# Reading an Antibody Interface on a Phage Head-to-Tail Stopper

A tryptophan sits on a helix of this target, a broad aromatic side chain among arginines and a glutamate. The protein is the head-to-tail stopper of an unclassified Gustavvirus, and the sequence used here may be one domain of it. Stopper proteins help seal the junction between a tailed phage's head and its tail. The binder is an antibody Fv, a heavy and a light variable domain.

Target sequence: MNHRLGSLPTIGLNNTAPGLHEHGLAKLEIGYPCQCGETVRVSVIQPTDVWTDATAVSYHVSDLGRRAREAWGAHVRGEL

Starting antibody, heavy chain then light chain: VH: EVQLVESGGGLVQPGGSLRLSCAASGFTISSYTIHWVRQAPGKGLEWVGWIRVRDGATDYADSVKGRFTISADTSKNTAYLQMNSLRAEDTAVYYCARFERDTSYWGQGTLVTVSS VL: DIQMTQSPSSLSASVGDRVTITCRASQDISDYLAWYQQKPGKAPKLLIYSADSLASGVPSRFSGSGSGTDFTLTISSLQPEDFATYYCQQEYSRPLTFGQGTKVEIK

Structure prediction before any mutation:
Amino acid sequence: MNHRLGSLPTIGLNNTAPGLHEHGLAKLEIGYPCQCGETVRVSVIQPTDVWTDATAVSYHVSDLGRRAREAWGAHVRGEL
Amino acid sequence: EVQLVESGGGLVQPGGSLRLSCAASGFTISSYTIHWVRQAPGKGLEWVGWIRVRDGATDYADSVKGRFTISADTSKNTAYLQMNSLRAEDTAVYYCARFERDTSYWGQGTLVTVSS
Amino acid sequence: DIQMTQSPSSLSASVGDRVTITCRASQDISDYLAWYQQKPGKAPKLLIYSADSLASGVPSRFSGSGSGTDFTLTISSLQPEDFATYYCQQEYSRPLTFGQGTKVEIK
């Protein structure tokens, strides 16, 4: 599956990166575009069947949100 | 111990130029971003700009853009603030700083006075 | 640019008092808010990061709260060494901006 799922900010689930489809893996990614032209991205890769489990999805979405907050602050400070 | 030490402040006439230095010790600036923040006498803090030393990217506040340039010399572990076309409103104590999420490191500041 | 507005501009309080300082952002900054303390002739010192997290070595009488646009710094029992000016600062977007400061004087 090669489709982007979201808008700005973007959130998407796909297996298009090298190695993912062959190993039964999929990546959940959140992207936060900045007015500076860069995008702050955070992602997690899990077996595809993890993404059909609502509890696992809820956990990973929450954890990505936390990681995105930290990454955004670092980006604004110039650390990323 | 992380330390930042500013130098180069002084008295300068309007329209003049001055270069400030920010000497770092206890860390290698090539891996970090150095910020400049100023404080006019009796006033609050104003962010001036930064340099991301690893790739030389810079950003500036609108009040100084086009007049101030931030640079770094990694062989001296030092960042610089070149100030041109100075105005009275540029009178301030100038700090250099390294910001992290849960801590910040500041120098002692150096006073720049722009006056006829 | 995101404007940060502090209230009050100054206050006087006695040792032992509970002191509250507020900071309002001109737009939603989530929890990207820091509080600094500055004493005369010194560089600012970080007290609170991420709106409510205490920086290392900062006494527990300092606390922060808020999210979005409205933020509060509280000193639960004012001490003589807390005489200083306090600044909020947003880290949500560039340029980084500070509040105008709140001067705390001890009666």

The tryptophan is Trp72. Around it the site takes in the helix from Arg69 to Arg77, the chain end from Gly78 to Leu80, the opening loop from Met1 to Leu5, and Glu38 on a strand. Residues are numbered sequentially along each chain. Nobody has measured binding here: structures and outcomes alike come from a structure prediction model. Each candidate below changes the running best, which at first is the starting antibody.

## 1. Heavy T33A

Problem: Heavy Thr33 lies in CDR-H1. If T33A were made, would binding to the target suffer?

Solution: No, predicted binding actually improves. Thr33 packs on target Gly78 and its side chain hydrogen-bonds to that residue's backbone. Ala33 keeps the packing but gives up the hydrogen bond. Nearby, heavy Arg52 now packs on Gly78 and Leu80. A likely reason is size: the smaller side chain leaves more room beside Gly78. The mutation joins the running best.

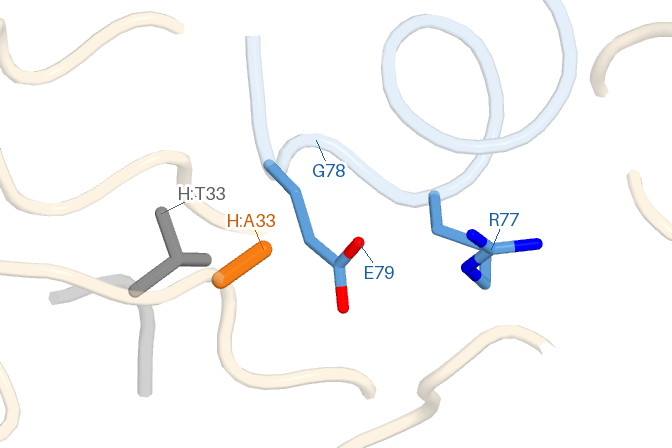
Heavy T33A near target Arg77, Gly78 and Glu79, with the old side chain in gray, the new one in orange and the target's residues in blue. These views use one predicted model apiece and draw its polar contacts as dashes; the description keeps to bonds found in a majority of the models.

## 2. Heavy R101Y

Problem: Heavy Arg101 is in CDR-H3. Up, down, or flat: predicted binding after R101Y?

Solution: Down, and by a large margin. Arg101 makes only slight contact with target Glu70 and Arg77, so little visible contact is at stake. With Tyr101 the model finds no placement it trusts, which leaves no new contacts to interpret. Tyrosine lacks arginine's positive charge, which may matter near the acidic Glu70. The running best keeps Arg101.

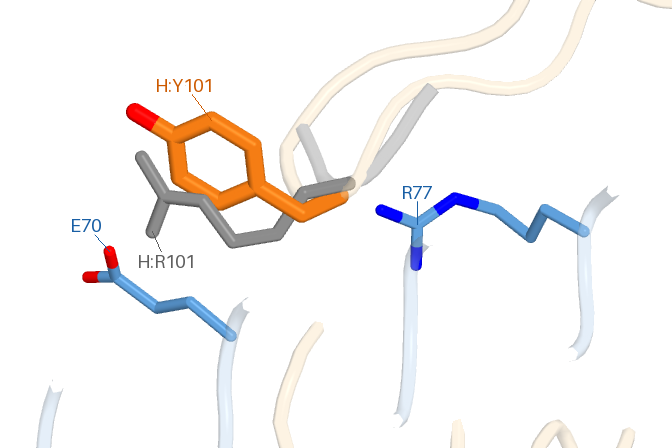
Heavy R101Y, old and new side chains, near target Glu70 and Arg77.

## 3. Light R94T

Problem: Light Arg94 is in CDR-L3. Would you keep the R94T variant or drop it?

Solution: Keep it; predicted binding improves greatly. Arg94 packs on target Val76 and its side chain hydrogen-bonds to the backbone of His75 and Val76. Thr94 turns to the opening loop instead. It packs on His3, hydrogen-bonds to that residue's backbone through both its side chain and its own backbone, and adds a backbone hydrogen bond to Arg4. Heavy Trp50 also gains packing on His3 and Arg77, and a hydrogen bond to the backbone of Val76. Some packing is lost, by heavy Phe99 on Arg77 and light Tyr92 on Arg4. The gain plausibly reflects a small, polar side chain suiting the space by His3. R94T is carried forward.

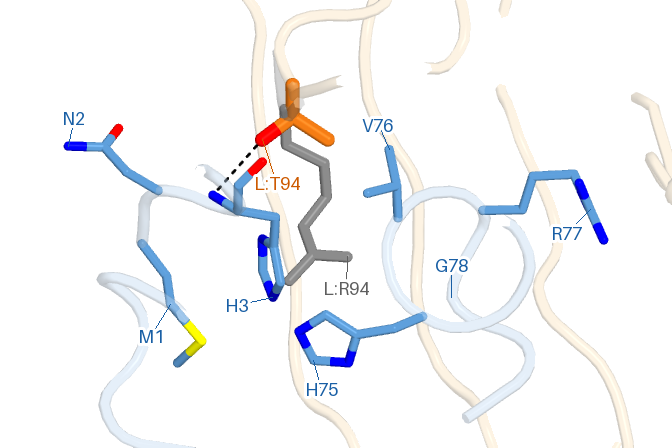
Light R94T near target residues Met1, Asn2, His3, His75, Val76, Arg77 and Gly78.

## 4. Light T94V

Problem: The same light-chain position now holds threonine. Should T94V go into the affinity-maturation round?

Solution: No; it is predicted to undermine binding severely. Thr94 holds His3 and Arg4 through the contacts just described, while Val94 yields no reliable pose. Valine is close to threonine in size but has no hydroxyl, so the loss probably comes from missing polarity rather than missing bulk. Thr94 stays.

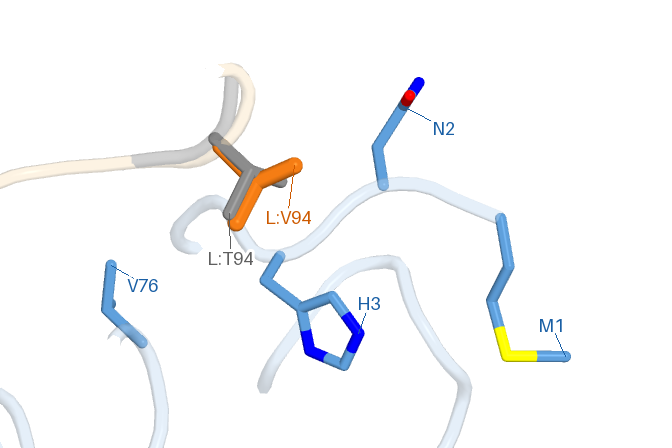
Light T94V near target Met1, Asn2, His3 and Val76.

## 5. Heavy F99R

Problem: Heavy Phe99 sits in CDR-H3. So if I introduce F99R, does binding go down?

Solution: No, it goes up in the prediction. Phe99 has only marginal contact with target Arg77 and Glu79. Arg99 packs on Arg77, although the two positive charges are an awkward pairing. Heavy Trp50 adds packing on Val76, and heavy Glu100 packs on Glu79. The extra packing is consistent with the gain, but the contacts don't show which part of it matters. The running best now carries T33A, light R94T and F99R.

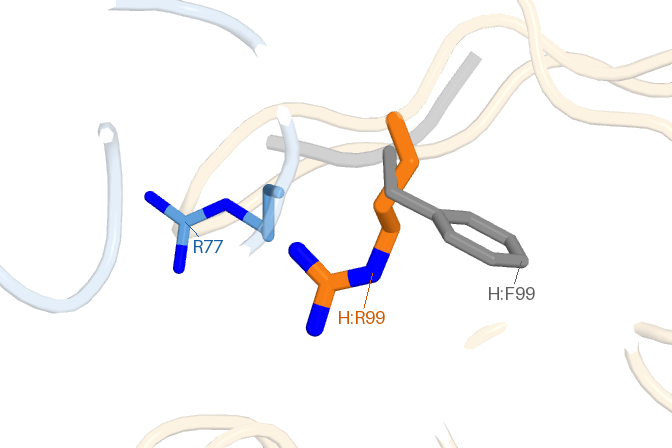
Heavy F99R beside target Arg77.

## 6. Heavy R52D

Problem: Heavy Arg52 is in CDR-H2. If R52D were made, would binding to the target suffer?

Solution: Yes, predicted binding suffers badly. Arg52 forms a salt bridge with target Glu38, packs on Gly78 and Leu80, and hydrogen-bonds to the backbone of Leu80. With Asp52 no trustworthy pose emerges. Aspartate reverses the charge, so repulsion from Glu38 probably replaces attraction. Arg52 stays.

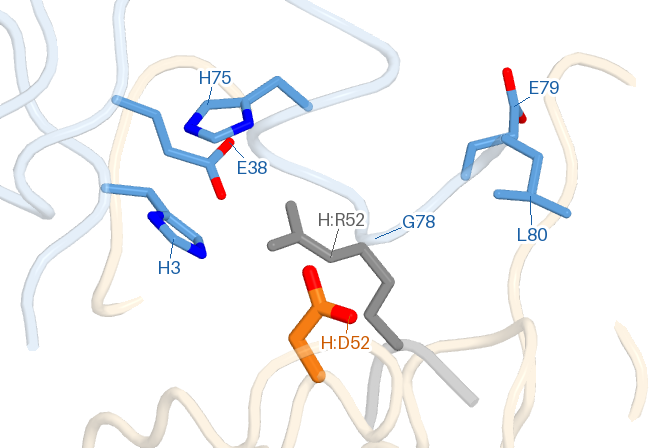
Heavy R52D near target His3, Glu38, His75, Gly78, Glu79 and Leu80.

## 7. Heavy R101Q

Problem: Heavy Arg101 comes up again, now in the updated running best. Up, down, or flat: predicted binding after R101Q?

Solution: Down, far down. Arg101 now packs on target Glu70. Gln101 only grazes Glu70, Arg77 and Glu79, and light Tyr32 stops packing on Arg69. Glutamine is polar but uncharged, so losing the positive charge near Glu70 may again be the cost. The running best is unchanged.

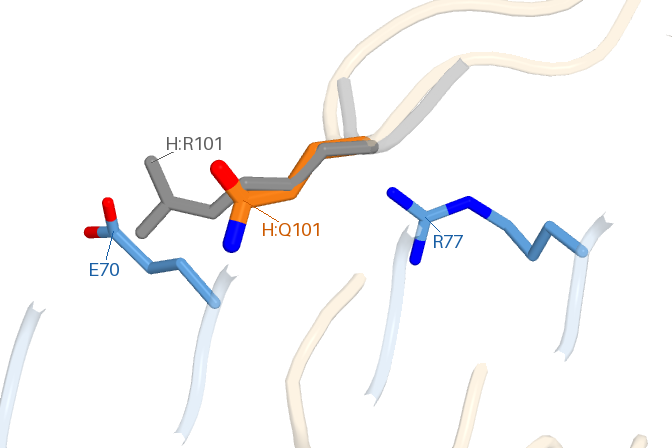
Heavy R101Q near target Glu70 and Arg77.

## 8. Heavy W50H

Problem: Heavy Trp50 is in CDR-H2. Would you keep the W50H variant or drop it?

Solution: Drop it; predicted binding suffers. Trp50 packs on target His3, Val76, Arg77 and Gly78 and hydrogen-bonds to the backbone of Val76. His50 keeps that hydrogen bond and gains one to the backbone of Gly78, but it packs only on Arg77 and Gly78. Heavy Asp59 also loses its hydrogen bond to His3. The smaller ring probably covers too little surface, and the added hydrogen bond doesn't make up for it. Trp50 stays.

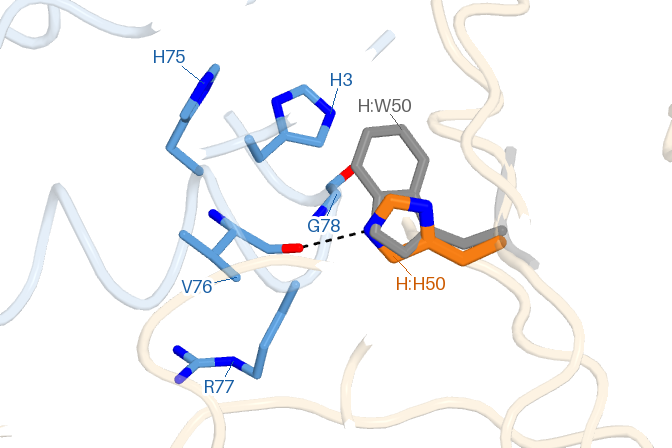
Heavy W50H near target His3, His75, Val76, Arg77 and Gly78.

## 9. Heavy R101Y

Problem: R101Y returns, this time with light Thr94 and heavy Arg99 in place. Should it go into the affinity-maturation round?

Solution: No; it is again predicted to undermine binding, though less drastically than in the earlier background. Arg101's packing on target Glu70 disappears, and Tyr101 makes only slight contact with Arg77 and Glu79. Heavy Glu100 loses its packing on Glu79. The missing positive charge remains a reasonable explanation. Arg101 stays.

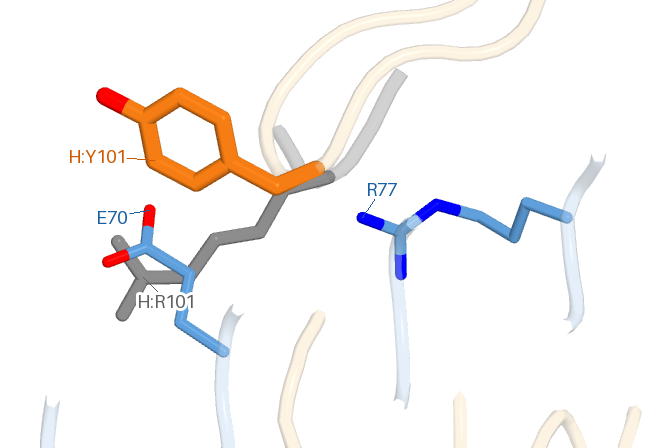
Heavy R101Y in the updated design, near target Glu70 and Arg77.

## 10. Heavy T58E

Problem: Heavy Thr58 is in CDR-H2. So if I introduce T58E, does binding go down?

Solution: No, it holds steady in the prediction. Thr58 and Glu58 both lie at the margin, with slight contact to target Met1 and His3. Heavy Arg54 loses its packing on Leu80, without a visible penalty. A side chain this peripheral probably has little influence. With nothing gained, Thr58 stays.

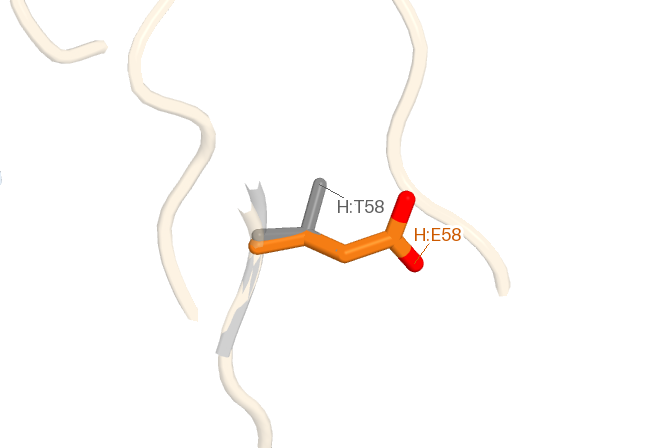
Heavy T58E, old and new side chains, with no target residue close enough to be drawn.

## 11. Heavy A33T

Problem: Heavy A33T would restore the original threonine. If it were made, would binding to the target suffer?

Solution: Yes, predicted binding suffers. Thr33 recovers its side-chain hydrogen bond to the backbone of target Gly78 and still packs there, but heavy Trp50 no longer packs on Val76. The added hydrogen bond doesn't rescue the candidate, which again suggests that small size counts for more here. Ala33 stays.

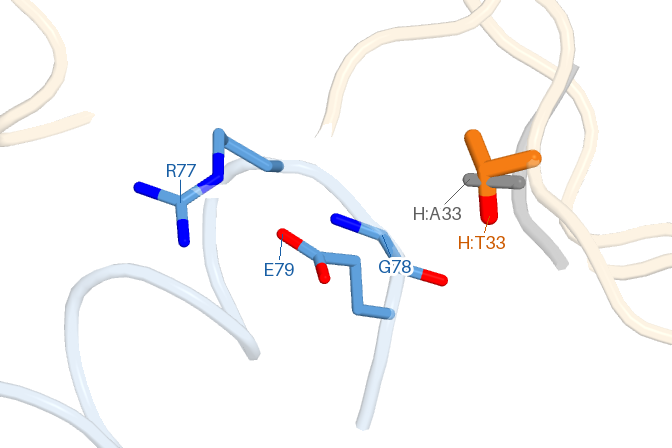
Heavy A33T near target Arg77, Gly78 and Glu79.

## 12. Heavy R52M

Problem: Methionine is long like arginine, but uncharged. Up, down, or flat: predicted binding after heavy R52M?

Solution: Down, by a large margin. The salt bridge to target Glu38 cannot form with methionine, and the model offers no dependable pose in which to look for substitute contacts. Length without positive charge appears insufficient. Arg52 stays.

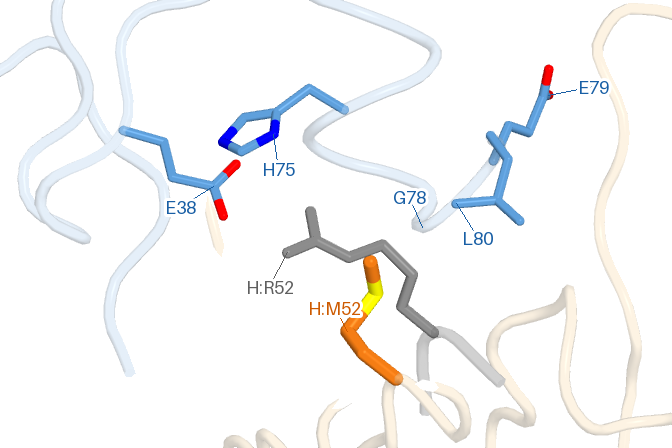
Heavy R52M near target Glu38, His75, Gly78, Glu79 and Leu80.

## 13. Heavy D59H

Problem: Heavy Asp59 is in CDR-H2. Would you keep the D59H variant or drop it?

Solution: Drop it; predicted binding suffers. Asp59 hydrogen-bonds to target His3 and packs on it. His59 still packs on His3, but its hydrogen bond goes to the backbone of Met1 instead. The bulkier side chain may fit less well beside His3. Asp59 stays.

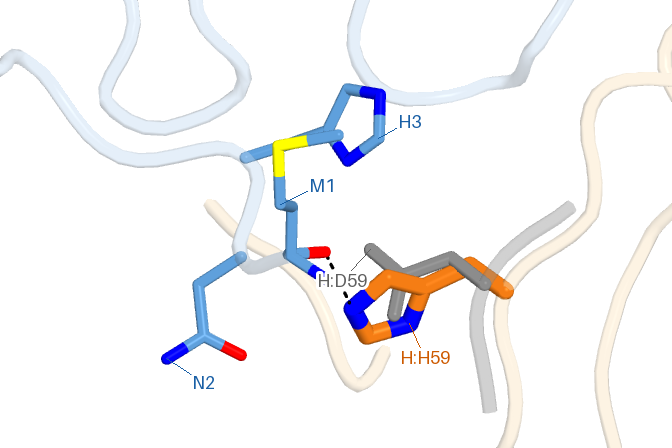
Heavy D59H near target Met1, Asn2 and His3.

## 14. Heavy E100W

Problem: Heavy Glu100 is in CDR-H3. Should E100W go into the affinity-maturation round?

Solution: Optional; predicted binding seems unaffected. Glu100 packs on target Glu79 despite their matching negative charges. Trp100 removes that clash of charge and keeps the packing, while heavy Arg101 gains a backbone hydrogen bond to Glu79. These changes look favorable, yet the contacts don't explain why they bring no gain. Glu100 stays.

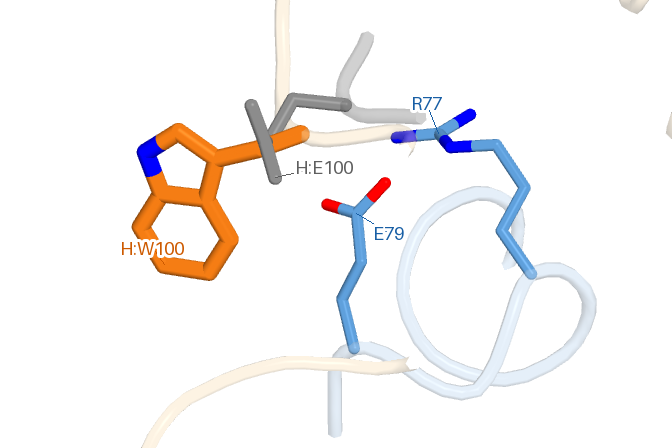
Heavy E100W near target Arg77 and Glu79.

## 15. Heavy A33V

Problem: Valine is larger than alanine and, unlike threonine, nonpolar. So if I introduce heavy A33V, does binding go down?

Solution: Yes, it drops in the prediction. Val33 packs on target Gly78 and also Glu79, and heavy Arg52 gains a hydrogen bond to the backbone of Gly78. Against that, heavy His35 loses both its packing on Arg77 and its hydrogen bond to that residue's backbone, and Trp50 loses its packing on Val76. Extra bulk probably disturbs these neighbors. Ala33 stays.

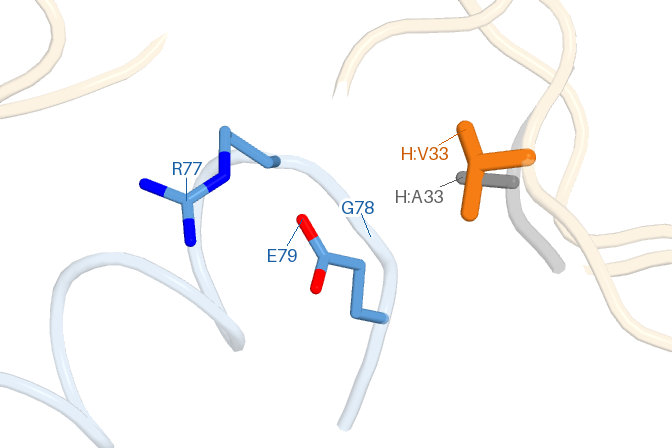
Heavy A33V near target Arg77, Gly78 and Glu79.

## 16. Light E91V

Problem: Light Glu91 is in CDR-L3. If E91V were made, would binding to the target suffer?

Solution: Yes, predicted binding suffers severely. Glu91 packs on target Arg77 and forms a salt bridge with it. Val91 leaves the model without a convincing pose. Valine carries no charge to pair with Arg77, which is the likeliest reason. Glu91 stays.

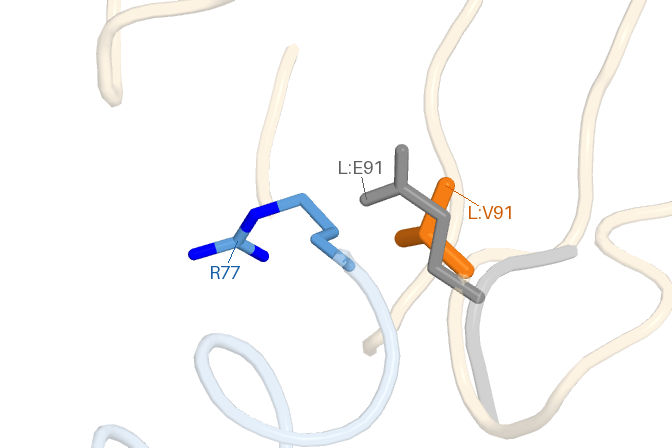
Light E91V near target Arg77, with the variant laid onto the earlier design's pose.

## 17. Heavy R99L

Problem: Heavy Arg99 is one of the mutations carried forward. Up, down, or flat: predicted binding after R99L?

Solution: Flat. Arg99 packs on target Arg77 with like charge close by, whereas Leu99 has only slight contact with Arg77 and Glu79. Heavy Arg54 also loses its packing on Leu80. The contacts don't explain why this costs nothing, but a positive charge at 99 seems unnecessary. Arg99 stays.

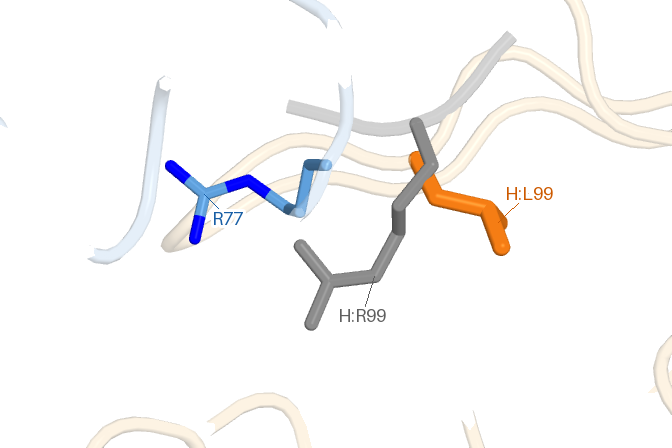
Heavy R99L beside target Arg77.

## 18. Heavy D59E

Problem: Glutamate keeps aspartate's charge on a longer side chain. Would you keep the heavy D59E variant or drop it?

Solution: Drop it; predicted binding suffers. Glu59 still hydrogen-bonds to target His3 and packs on it, just as Asp59 does, so the listed contacts don't account for the loss. The extra length may simply fit less well. Asp59 stays.

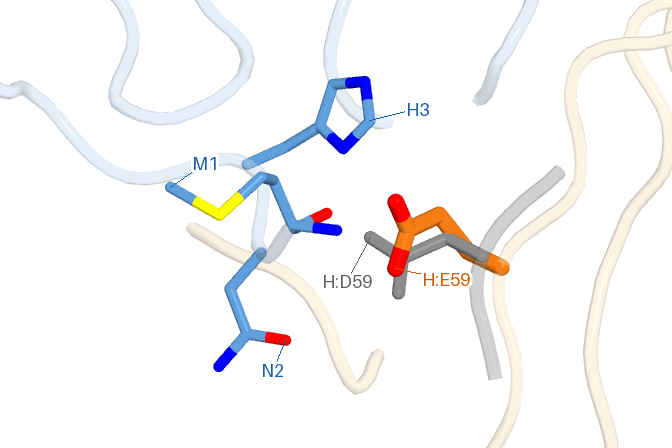
Heavy D59E near target Met1, Asn2 and His3.

## The design that emerges

The overall best is the candidate from F99R, carrying heavy T33A, light R94T and heavy F99R. Its predicted binding is far better than the starting antibody's.

Final antibody, heavy chain then light chain: VH: EVQLVESGGGLVQPGGSLRLSCAASGFTISSYAIHWVRQAPGKGLEWVGWIRVRDGATDYADSVKGRFTISADTSKNTAYLQMNSLRAEDTAVYYCARRERDTSYWGQGTLVTVSS VL: DIQMTQSPSSLSASVGDRVTITCRASQDISDYLAWYQQKPGKAPKLLIYSADSLASGVPSRFSGSGSGTDFTLTISSLQPEDFATYYCQQEYSTPLTFGQGTKVEIK

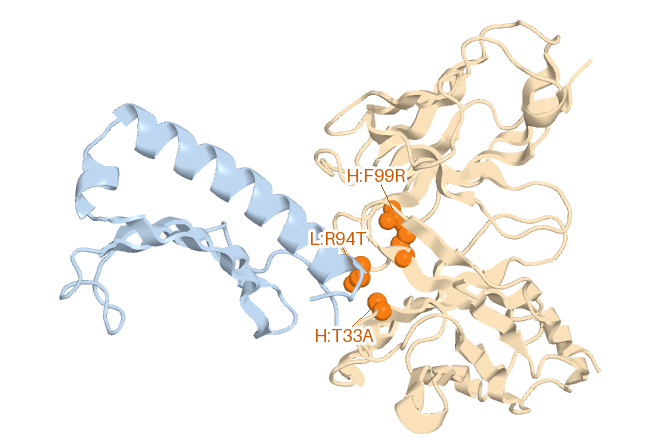
The whole final complex, with the target in pale blue, the binder in pale orange, and the side chains that differ from the start as orange spheres.

## What this target wants from a binder

The predictions favor matching charge at two anchors. Heavy 52 needs arginine for target Glu38, since both aspartate and methionine fail badly. Light 91 favors glutamate for Arg77, though only valine is tried against it. Heavy 101 also favors arginine, near Glu70; tyrosine and glutamine both lose.

Shape matters elsewhere. Heavy 33 favors alanine beside Gly78 over threonine or valine. Heavy 50 favors the broad tryptophan over histidine. Heavy 59 favors the short, acidic aspartate by His3 over histidine or glutamate. Light 94 favors threonine, small and polar, over both arginine and valine.

Other positions are more forgiving. Heavy 58 tolerates glutamate and heavy 100 tolerates tryptophan. At heavy 99, arginine beats phenylalanine, yet leucine does as well as arginine, so the benefit there can't be credited to charge. Heavy His35 and light Tyr32 and Tyr92 also touch the helix, but they are never mutated, so their importance remains untested.

What to avoid, on these predictions, is removing or reversing charge at the anchors, adding bulk beside Gly78, or trading light Thr94's polarity for a greasy side chain. Nor should hydrogen bonds simply be counted: T33A gives one up and improves, while W50H gains one and declines.